A catalytic tyrosine marks the active-site cleft of 3-hydroxyacyl-CoA dehydrogenase type-2, the target of this 67-residue minibinder. Every structure here is predicted, and every effect is a computed judgement of the interface, not a measurement.

Target sequence: MVGLVTGGSSGLGCATVERLVQNGASAVILDLPSSDGAALAEKLGSAVVLLAFPQVTSEADVQSAVSLAREKFGKLDLAVNCAGIAVAFKTYNFKKDLPHSLEDFQREHRRNLQRDPPGGGEMGKNEPDADGHRGCIINTASVAAFDGQVGQAAYSASKGGIVGMTLPIARDLAPMGIRVVTIAPGLFSTPLLAGLPEKVRSFLARQVPFPSRLGDPAEFAHLVTSLAENPMINGEVIRLDGAIRMQP

Starting binder: MTYEEAKELRELLIKAYPFFADIVAGSDSPKNKYPDSDPNQAELVAFLMKLIIKEYKEELKELEKQQ

Backbone model:
């Protein structure tokens, strides 16, 4: 198995790369030059290669990562987008509650589609297995996309774009044997949260009904590899959040 | 939770909130200040902090009446 992991140098992406290698897979990390990706690739050895670019959103940069996967490892079976849904957020920032224009909205949709198809095109070149399976694309969202819908319709529409496109894209790619799944993680124990005061971290952990703690990045990676191995999971959005809901 | 504990927690959240909001707002910019930060996690944290800051304002009013 050969995976491409965007945002693979830290947090959930790092755990994903580590689990892929532990399971005998190879990985291309696509991340920023300022990341710890080089150290991670060195630690994990020849199974991992880093491709560092200033912006993961560049079509050329993603295309280069896809080409590197074929050049170095001969195929691409899995794409995990941990650099995520927040890039689509530009058109509907917190300070501007409404879409700027129909043209801006259409431009945002085109960008979101471009993120998924480049990995899909390369996977389409694979020989299908006995069931016709060629590859899997896993996108990362946030539980905020679901829980925000109740209180802020325009904001929820902006955040729901990637979630809402999961099933249509899966149906578009189904004739090629390519699956598309979205994970919406809750609160995870990542370097970002490690800097919070313990009282704040403990309080956030208690918002999780069970297991009443922050998620472990290894639990996210476990779901990623489970989704990659289970062909019957397709076109679905999975909350991985311990039943957290964004209300008192 | 006591009045003092609720007040302290709310003050910590107010202090921390702008950092996470800035990560989200800058995450798709060429001049992103926090390129190594996970914007999805920052967004979730910012949203929860905002809700709790609002909720605890009302909680503190109720605890104050019981003093």
């Amino acid at each position: 198995m050969v995976g491409l992991v965007t945002g693979g140098s830290s947090g959930l992406g790092c755990a994903t790369v580590e689990r892929l290698v532990q399971n005998g897979a190879s990985a291309v990390i696509l991340d920023l030059p300022s990341s710890d990706g080089a150290a991670l690739a060195e630690k994990l050895g020849s199974a991992v290669v880093l491709l560092a670019f200033p912006q993961v959103t560049s079509e050329a940069d993603v295309q280069s990562a896809v080409s590197l996967a074929r050049e170095k490892f001969g195929k691409l079976d899995l794409a995990v987008n941990c650099a995520g849904i927040a890039v689509a957020f530009k058109t509907y920032n917190f300070k501007k509650d409404l879409p700027h224009s129909l043209e801006d909205f259409q431009r945002e949709h085109r960008r979101n589609l471009q993120r998924d198809p480049p990995g899909g095109g390369e996977m389409g070149k694979n020989e299908p297995d006995a069931d016709g399976h060629r590859g899997c694309i896993i996108n990362t969202a946030s539980v905020a996309a679901f829980d925000g819908q109740v209180g802020q319709a325009a904001y929820s529409a902006s955040k729901g774009g990637i979630v809402g496109m999961t099933l249509p894209i899966a149906r578009d790619l189904a004739p090629m044997g390519i699956r598309v799944v979205t994970i919406a993680p809750g609160l995870f124990s990542t370097p970002l949260l490690a800097g919070l005061p313990e009282k704040v971290r403990s309080f956030l952990a208690r918002q999780v009904p069970f297991p009443s703690r922050l998620g472990d990045p290894a639990e996210f990676a476990h779901l990623v590899t489970s989704l990659a191995e289970n062909p019957m999971i397709n076109g679905e959005v999975i909350r991985l959040d311990g039943a957290i809901r964004m209300q008192p | 939770m006591t009045y003092e504990e609720a007040k302290e927690l709310r003050e910590l959240l107010i202090k921390a909130y702008p950092f996470f909001a800035d990560i989200v707002a800058g995450s798709d910019s060429p001049k992103n200040k926090y390129p190594d930060s996970d914007p999805n996690q920052a967004e979730l944290v910012a949203f929860l902090m905002k809700l709790i800051i609002k909720e605890y304002k009302e909680e503190l009013k109720e605890l104050e009446k019981q003093q």

Each step makes substitutions in the parent, the best design so far, and is compared with it.

Step 1. What does S27P/E43P do, with one proline in the binder's loop and another in helix 2?

Result: Computed binding goes down. Neither this variant nor the starting binder has a reliable placement on the target, so contacts cannot explain the drop. Proline lacks a backbone NH and may disturb the helix.

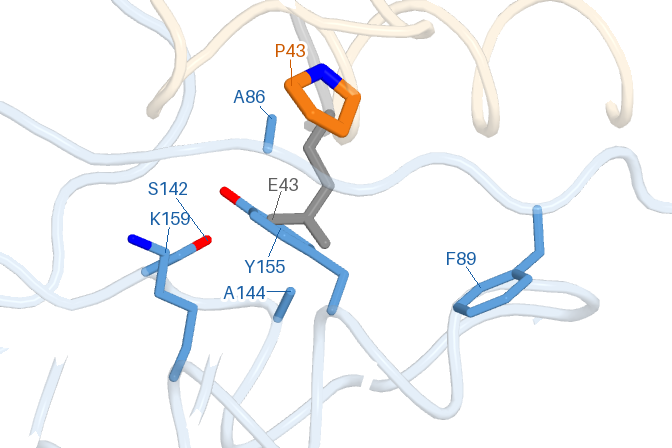
E43P near target Ser142, Tyr155 and Lys159, with the old side chain gray, the new one orange and target residues blue. Each close-up shows one of several predicted models, with close polar atoms joined by dashes; some don't hold up in repeat predictions, and the text doesn't count them.

Step 2. How does A42S, which adds a hydroxyl to helix 2, fare?

Result: It lowers computed binding, and the pose stays uncertain. Serine's weaker preference for helices is one possible cause.

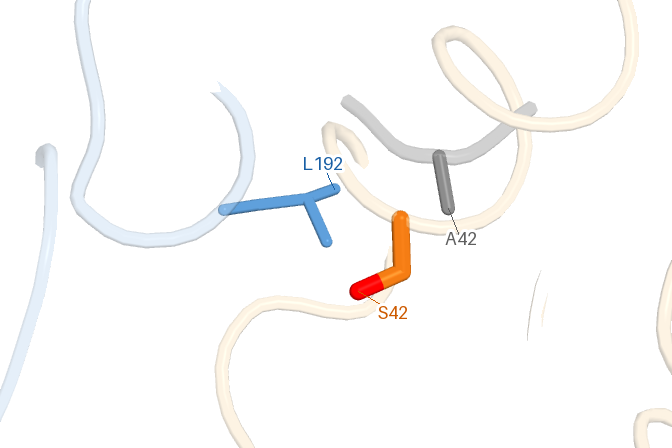
A42S with target Leu192.

Step 3. What follows when L44F puts an aromatic ring on helix 2?

Result: Computed binding falls. There are no dependable contacts to compare, though a rigid ring may fit less readily than leucine.

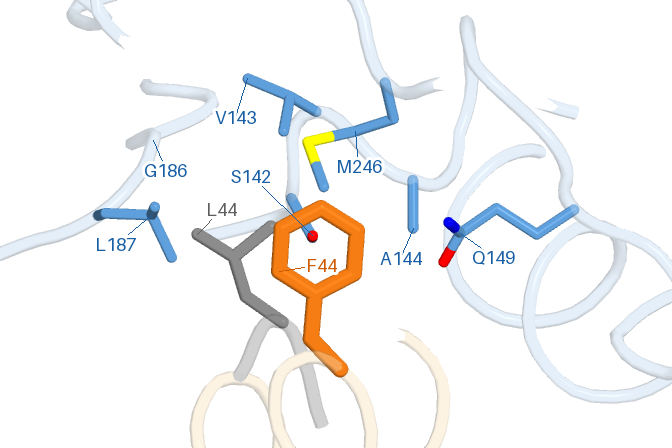
L44F among target Val143, Leu187 and Met246.

Step 4. What if E8R/L44K adds positive charge to both helices?

Result: Computed binding drops, with the placement unresolved. Either reversing a charge or losing a hydrophobic side chain could be responsible.

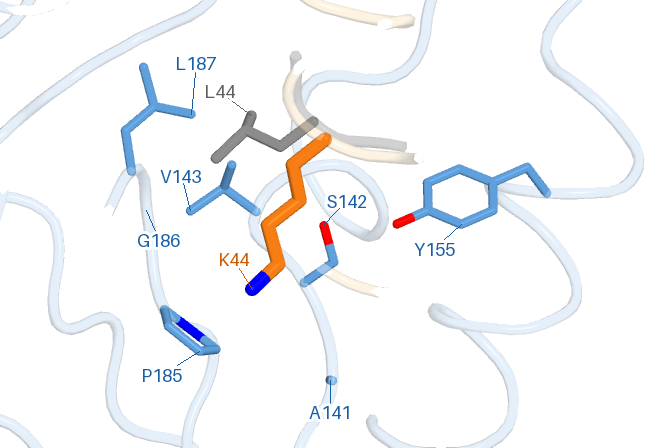
L44K near target Val143, Tyr155 and Leu187.

Step 5. How does the design respond to E8Q/F20L, both in helix 1?

Result: Its computed binding goes down. An acid and an aromatic ring disappear together, and no trustworthy pose shows which matters.

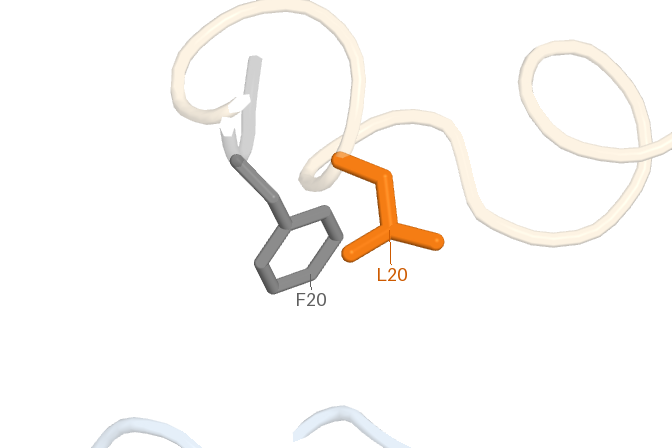
F20L, with the old binder overlaid on the new pose and no target residue near enough to draw.

Step 6. What comes of L12F/K50F/Y56L, which redistributes aromatic rings across the helices?

Result: The trio reduces computed binding. The binder still has no settled position, so the cause is unclear.

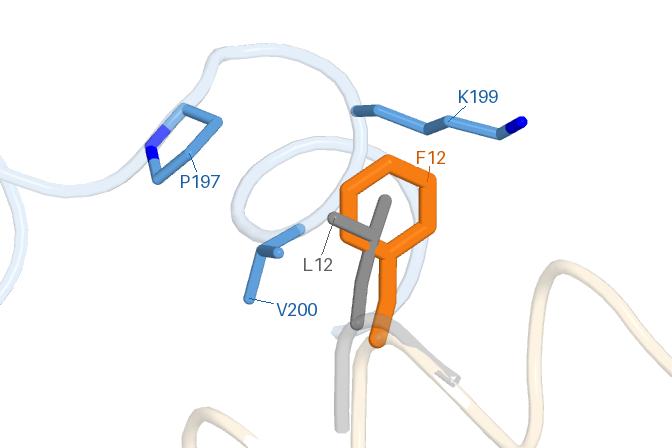
L12F beside target Pro197, Lys199 and Val200.

Step 7. Which way does L13M/A42I, a nonpolar swap in each helix, move the prediction?

Result: Computed binding moves down, again without reliable contacts. Isoleucine branches close to the backbone and may suit helix 2 less than alanine does, but its effect is not isolated.

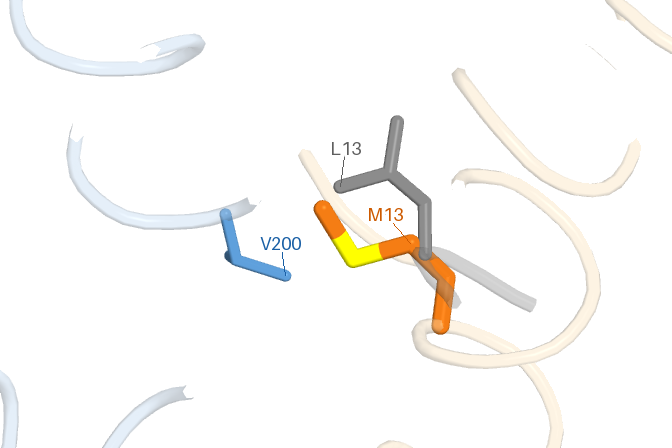
L13M with target Val200.

Step 8. What happens when L12R/L48Q replaces a leucine in each helix with a polar residue?

Result: Computed binding declines. Loss of hydrophobic surface is a plausible reason, although the pose is too uncertain to confirm it.

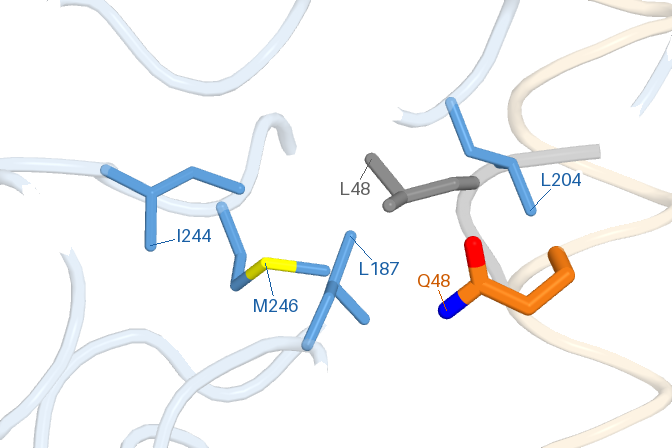
L48Q among target Leu187, Leu204 and Met246.

Step 9. What is the effect of L12V/D28M, in helix 1 and the loop?

Result: Computed binding is lower than the parent's. One side chain shortens and another loses its charge, with no credible interface to explain either effect.

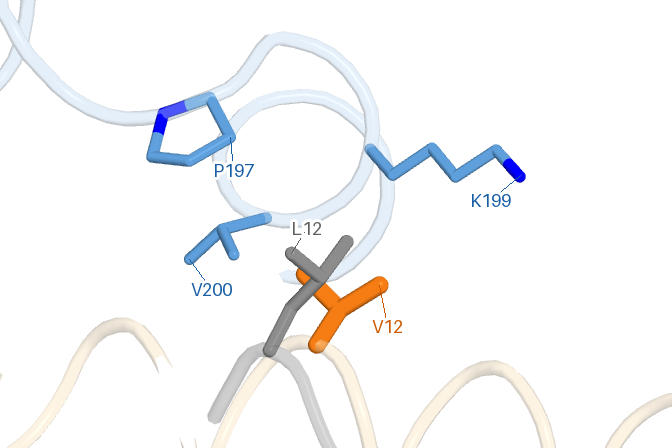
L12V near target Pro197, Lys199 and Val200.

Step 10. How does V24W/P39I/Q41S, spanning helix 1 and the start of helix 2, compare?

Result: It takes computed binding down. The placement remains doubtful, and no single substitution can be blamed.

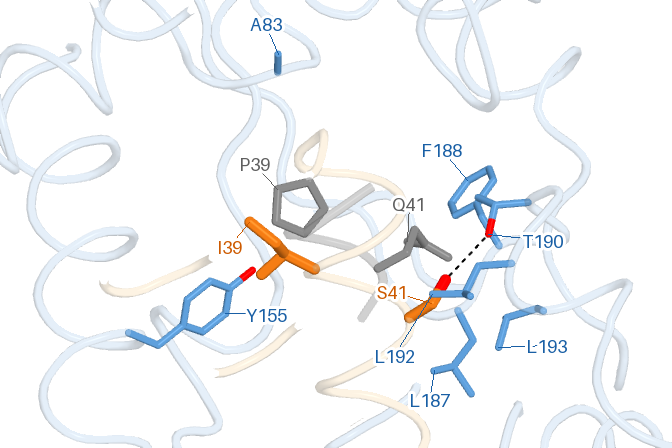
Q41S and P39I with target Tyr155, Leu187, Phe188 and Leu192.

Step 11. What does L9I/A16G/V45T do across the two helices?

Result: Computed binding goes down, with no firm pose. Each new residue favors helices less than the old one, which may loosen the fold.

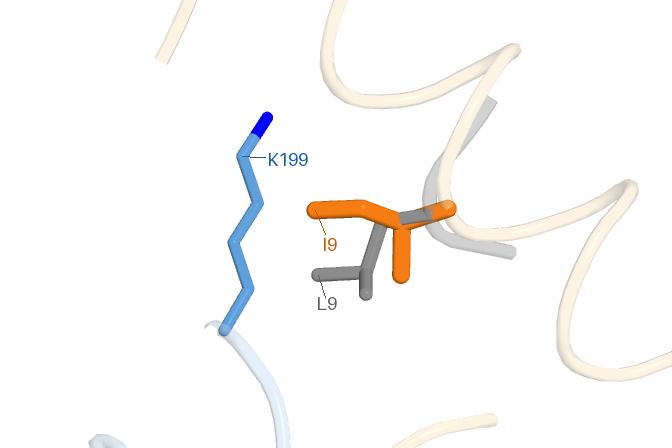
L9I near target Lys199, with the old binder overlaid on the new pose.

Step 12. What if L51R places a positive charge late in helix 2?

Result: Computed binding goes up, and this variant becomes the parent. The binder now has a credible pose, in which Arg51 grazes target Gln247 and Pro248. Such light contact hardly explains the gain. Removing a hydrophobic side chain may discourage competing placements.

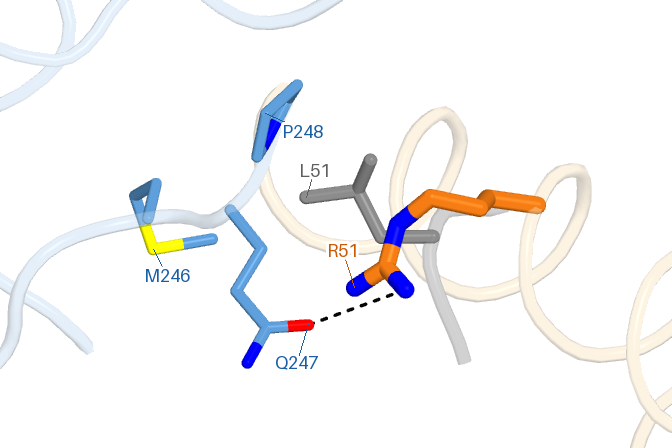
L51R beside target Met246, Gln247 and Pro248.

Step 13. How does S37V/F47R, both in helix 2, fare on this parent?

Result: Computed binding rises, and both substitutions are kept. Binder Phe47 lay against target Tyr92, Phe94, Gln149, Gly151 and Gln152. In a shifted pose, Arg47 hydrogen-bonds to the backbone of target Asp147, Gly148 and Gln247 and rests against Gln149 and Met246. Arginine can donate hydrogen bonds to several carbonyls at once, which probably suits these loops. Binder Ser37 only brushed target Ser10, whereas Val37 sits against Leu192.

The shift also brings binder Asn40 onto target Ser142, and binder Leu44 onto Ala144 and Gly186, while helix 1 gives up contacts with target Phe94 and Lys95. The credit belongs to the pair.

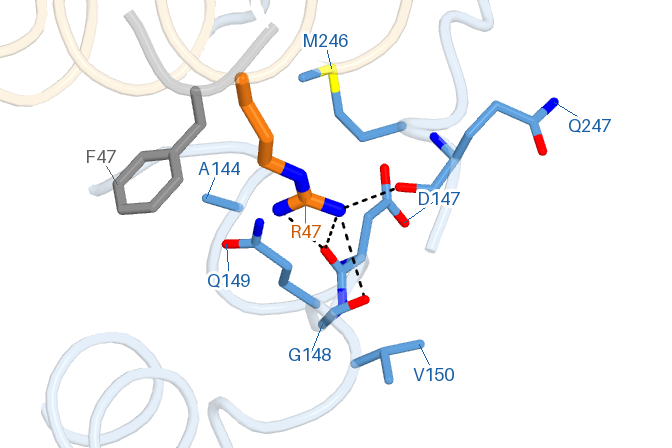
F47R with target Asp147, Gly148, Gln149, Met246 and Gln247.

Step 14. What comes of S27Y/P35T/P39I, in the loop and early helix 2?

Result: Computed binding goes up, so all three carry forward. Binder Pro35 touched target Leu32, while Thr35 meets Ala83. Position 39 trades a faint contact with target Gly84 for one with Tyr155, and binder Tyr27, like the serine before it, has no lasting partner.

Binder Asp36 gains a backbone hydrogen bond with target Ala83, and binder Phe19 reaches Leu192. Meanwhile Val37 leaves target Leu192 and Leu44 leaves Ala144. Removing the prolines may let the backbone settle into the cleft. P39I also appears in the losing set of step 10, so a group's outcome says little about one member.

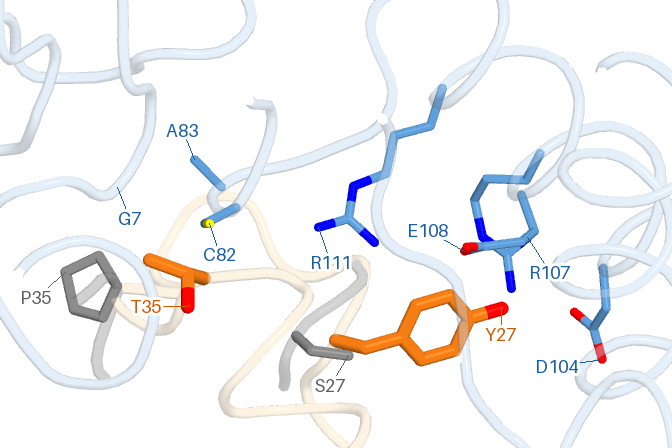
S27Y and P35T with target Cys82, Ala83, Arg107 and Glu108.

Step 15. Does N32S/D38E, in the same region, alter the prediction?

Result: Computed binding holds about level, and the parent stays. Position 32 has no steady target contact either way. Binder Glu38 skims target Leu192, as Asp38 did, and also Ser10. New contacts from binder Tyr27 to target Tyr155 and from binder Glu43 to Gln149 bring no evident net benefit.

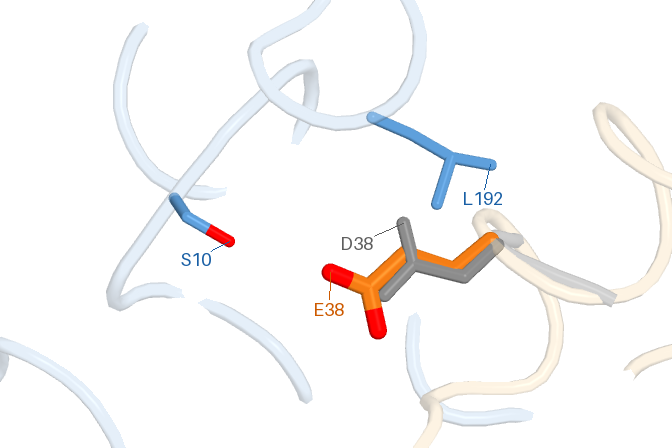
D38E near target Ser10 and Leu192.

Step 16. What does L44R/R51K do in helix 2?

Result: Computed binding goes down sharply, and the pair is discarded. In the parent, binder Leu44 nestles among target Val143, Gly186, Leu187 and Met246, and Arg51 hydrogen-bonds to target Gln247. The variant has no reliable pose at all. Putting a charge in that nonpolar pocket is the likely problem, consistent with the drop in step 4, although R51K may contribute.

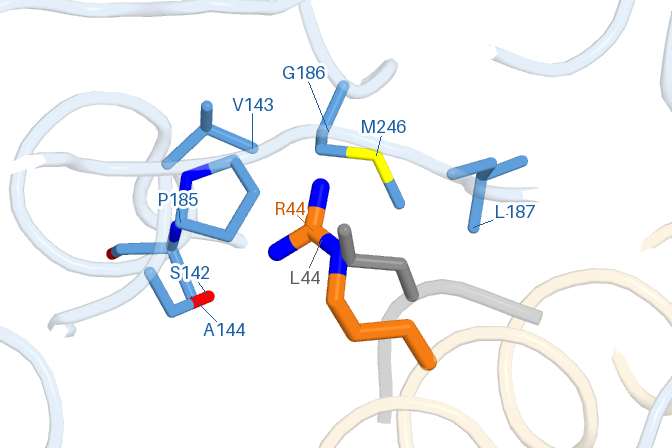
L44R among target Val143, Gly186, Leu187 and Met246.

Step 17. What happens when A16Y/I52G enlarges a side chain in helix 1 and removes one in helix 2?

Result: Computed binding climbs, giving a new parent. Binder Ala16 scarcely reached target Leu196, but Tyr16 lies against both Leu196 and Pro197, a nonpolar surface suited to a ring. Gly52 surrenders most of Ile52's contact with target Phe203. Binder Tyr56 now meets that phenylalanine and hydrogen-bonds to target Arg206, while binder Gln41 gains contact with Phe188. Glycine may make room for this arrangement, but neither substitution is tested alone.

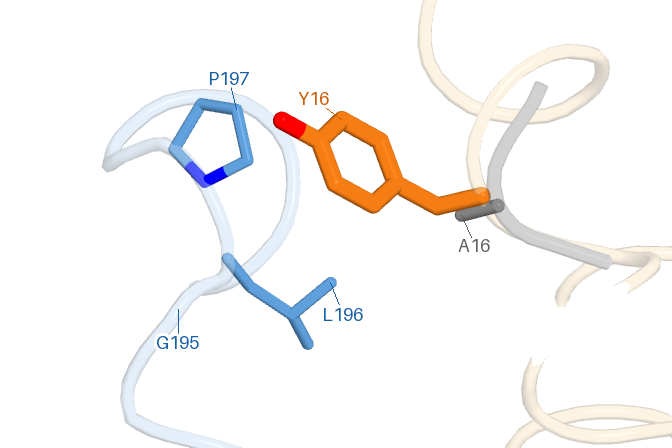
A16Y beside target Gly195, Leu196 and Pro197.

Step 18. How does F19H/Y34M/R51W, involving both helices and the loop, compare?

Result: Computed binding falls, and the parent is retained. Binder Phe19 and Tyr34 both pressed against target Leu192. His19 has no stable contact, and Met34 only grazes Leu32 and Leu192. Binder Trp51 covers target Phe203 and Gln247, where this parent's Arg51 merely brushes Gln247, but Gln41 loses its packing against target Phe188. Uncovering Leu192 plausibly costs more than the tryptophan returns.

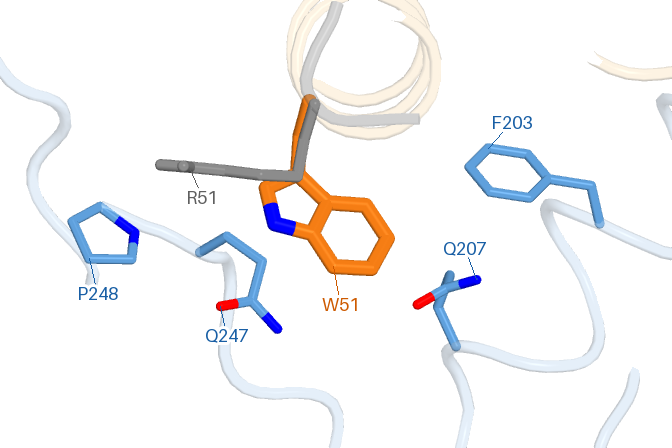
R51W with target Phe203, Gln207, Gln247 and Pro248.

The best design comes from step 17 and carries A16Y/S27Y/P35T/S37V/P39I/F47R/L51R/I52G. Its computed binding is far above the starting binder's, and its interface is confidently predicted.

Final binder: MTYEEAKELRELLIKYYPFFADIVAGYDSPKNKYTDVDINQAELVARLMKRGIKEYKEELKELEKQQ

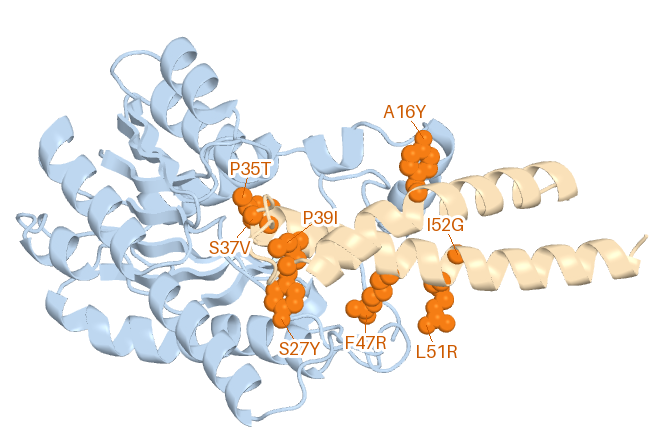
The final complex, with the target pale blue, the binder pale orange and side chains that differ from the start as orange spheres.

Against this target, the predictions favor a helix that brings polar groups to the catalytic residues and leucines to the nonpolar wall beside them. Binder Asp36 forms a salt bridge with target Lys159, and Asn40 hydrogen-bonds to target Tyr155 and Lys159. Binder Val37 fits against target Cys82, while Gln41 and Arg47 hydrogen-bond to the backbone of target loops. Binder Leu44 and Leu48 cover target Leu187 and Met246.

The predictions also favor a broad hydrophobic face. Binder Tyr16, Phe19, Phe20 and Tyr34 supply rings around target Leu192 and Leu196, and binder Leu9, Leu12, Leu13 and Tyr56 cover the helix bearing target Val200 and Phe203. At the edge, binder Glu8 pairs with target Lys199. Most of these roles are inferred from contacts, not from isolated substitutions.

The changes to avoid, by the same predictions, are a charge or an aromatic ring at binder position 44, loss of the rings around target Leu192 and, more tentatively, prolines where helix 2 enters the cleft.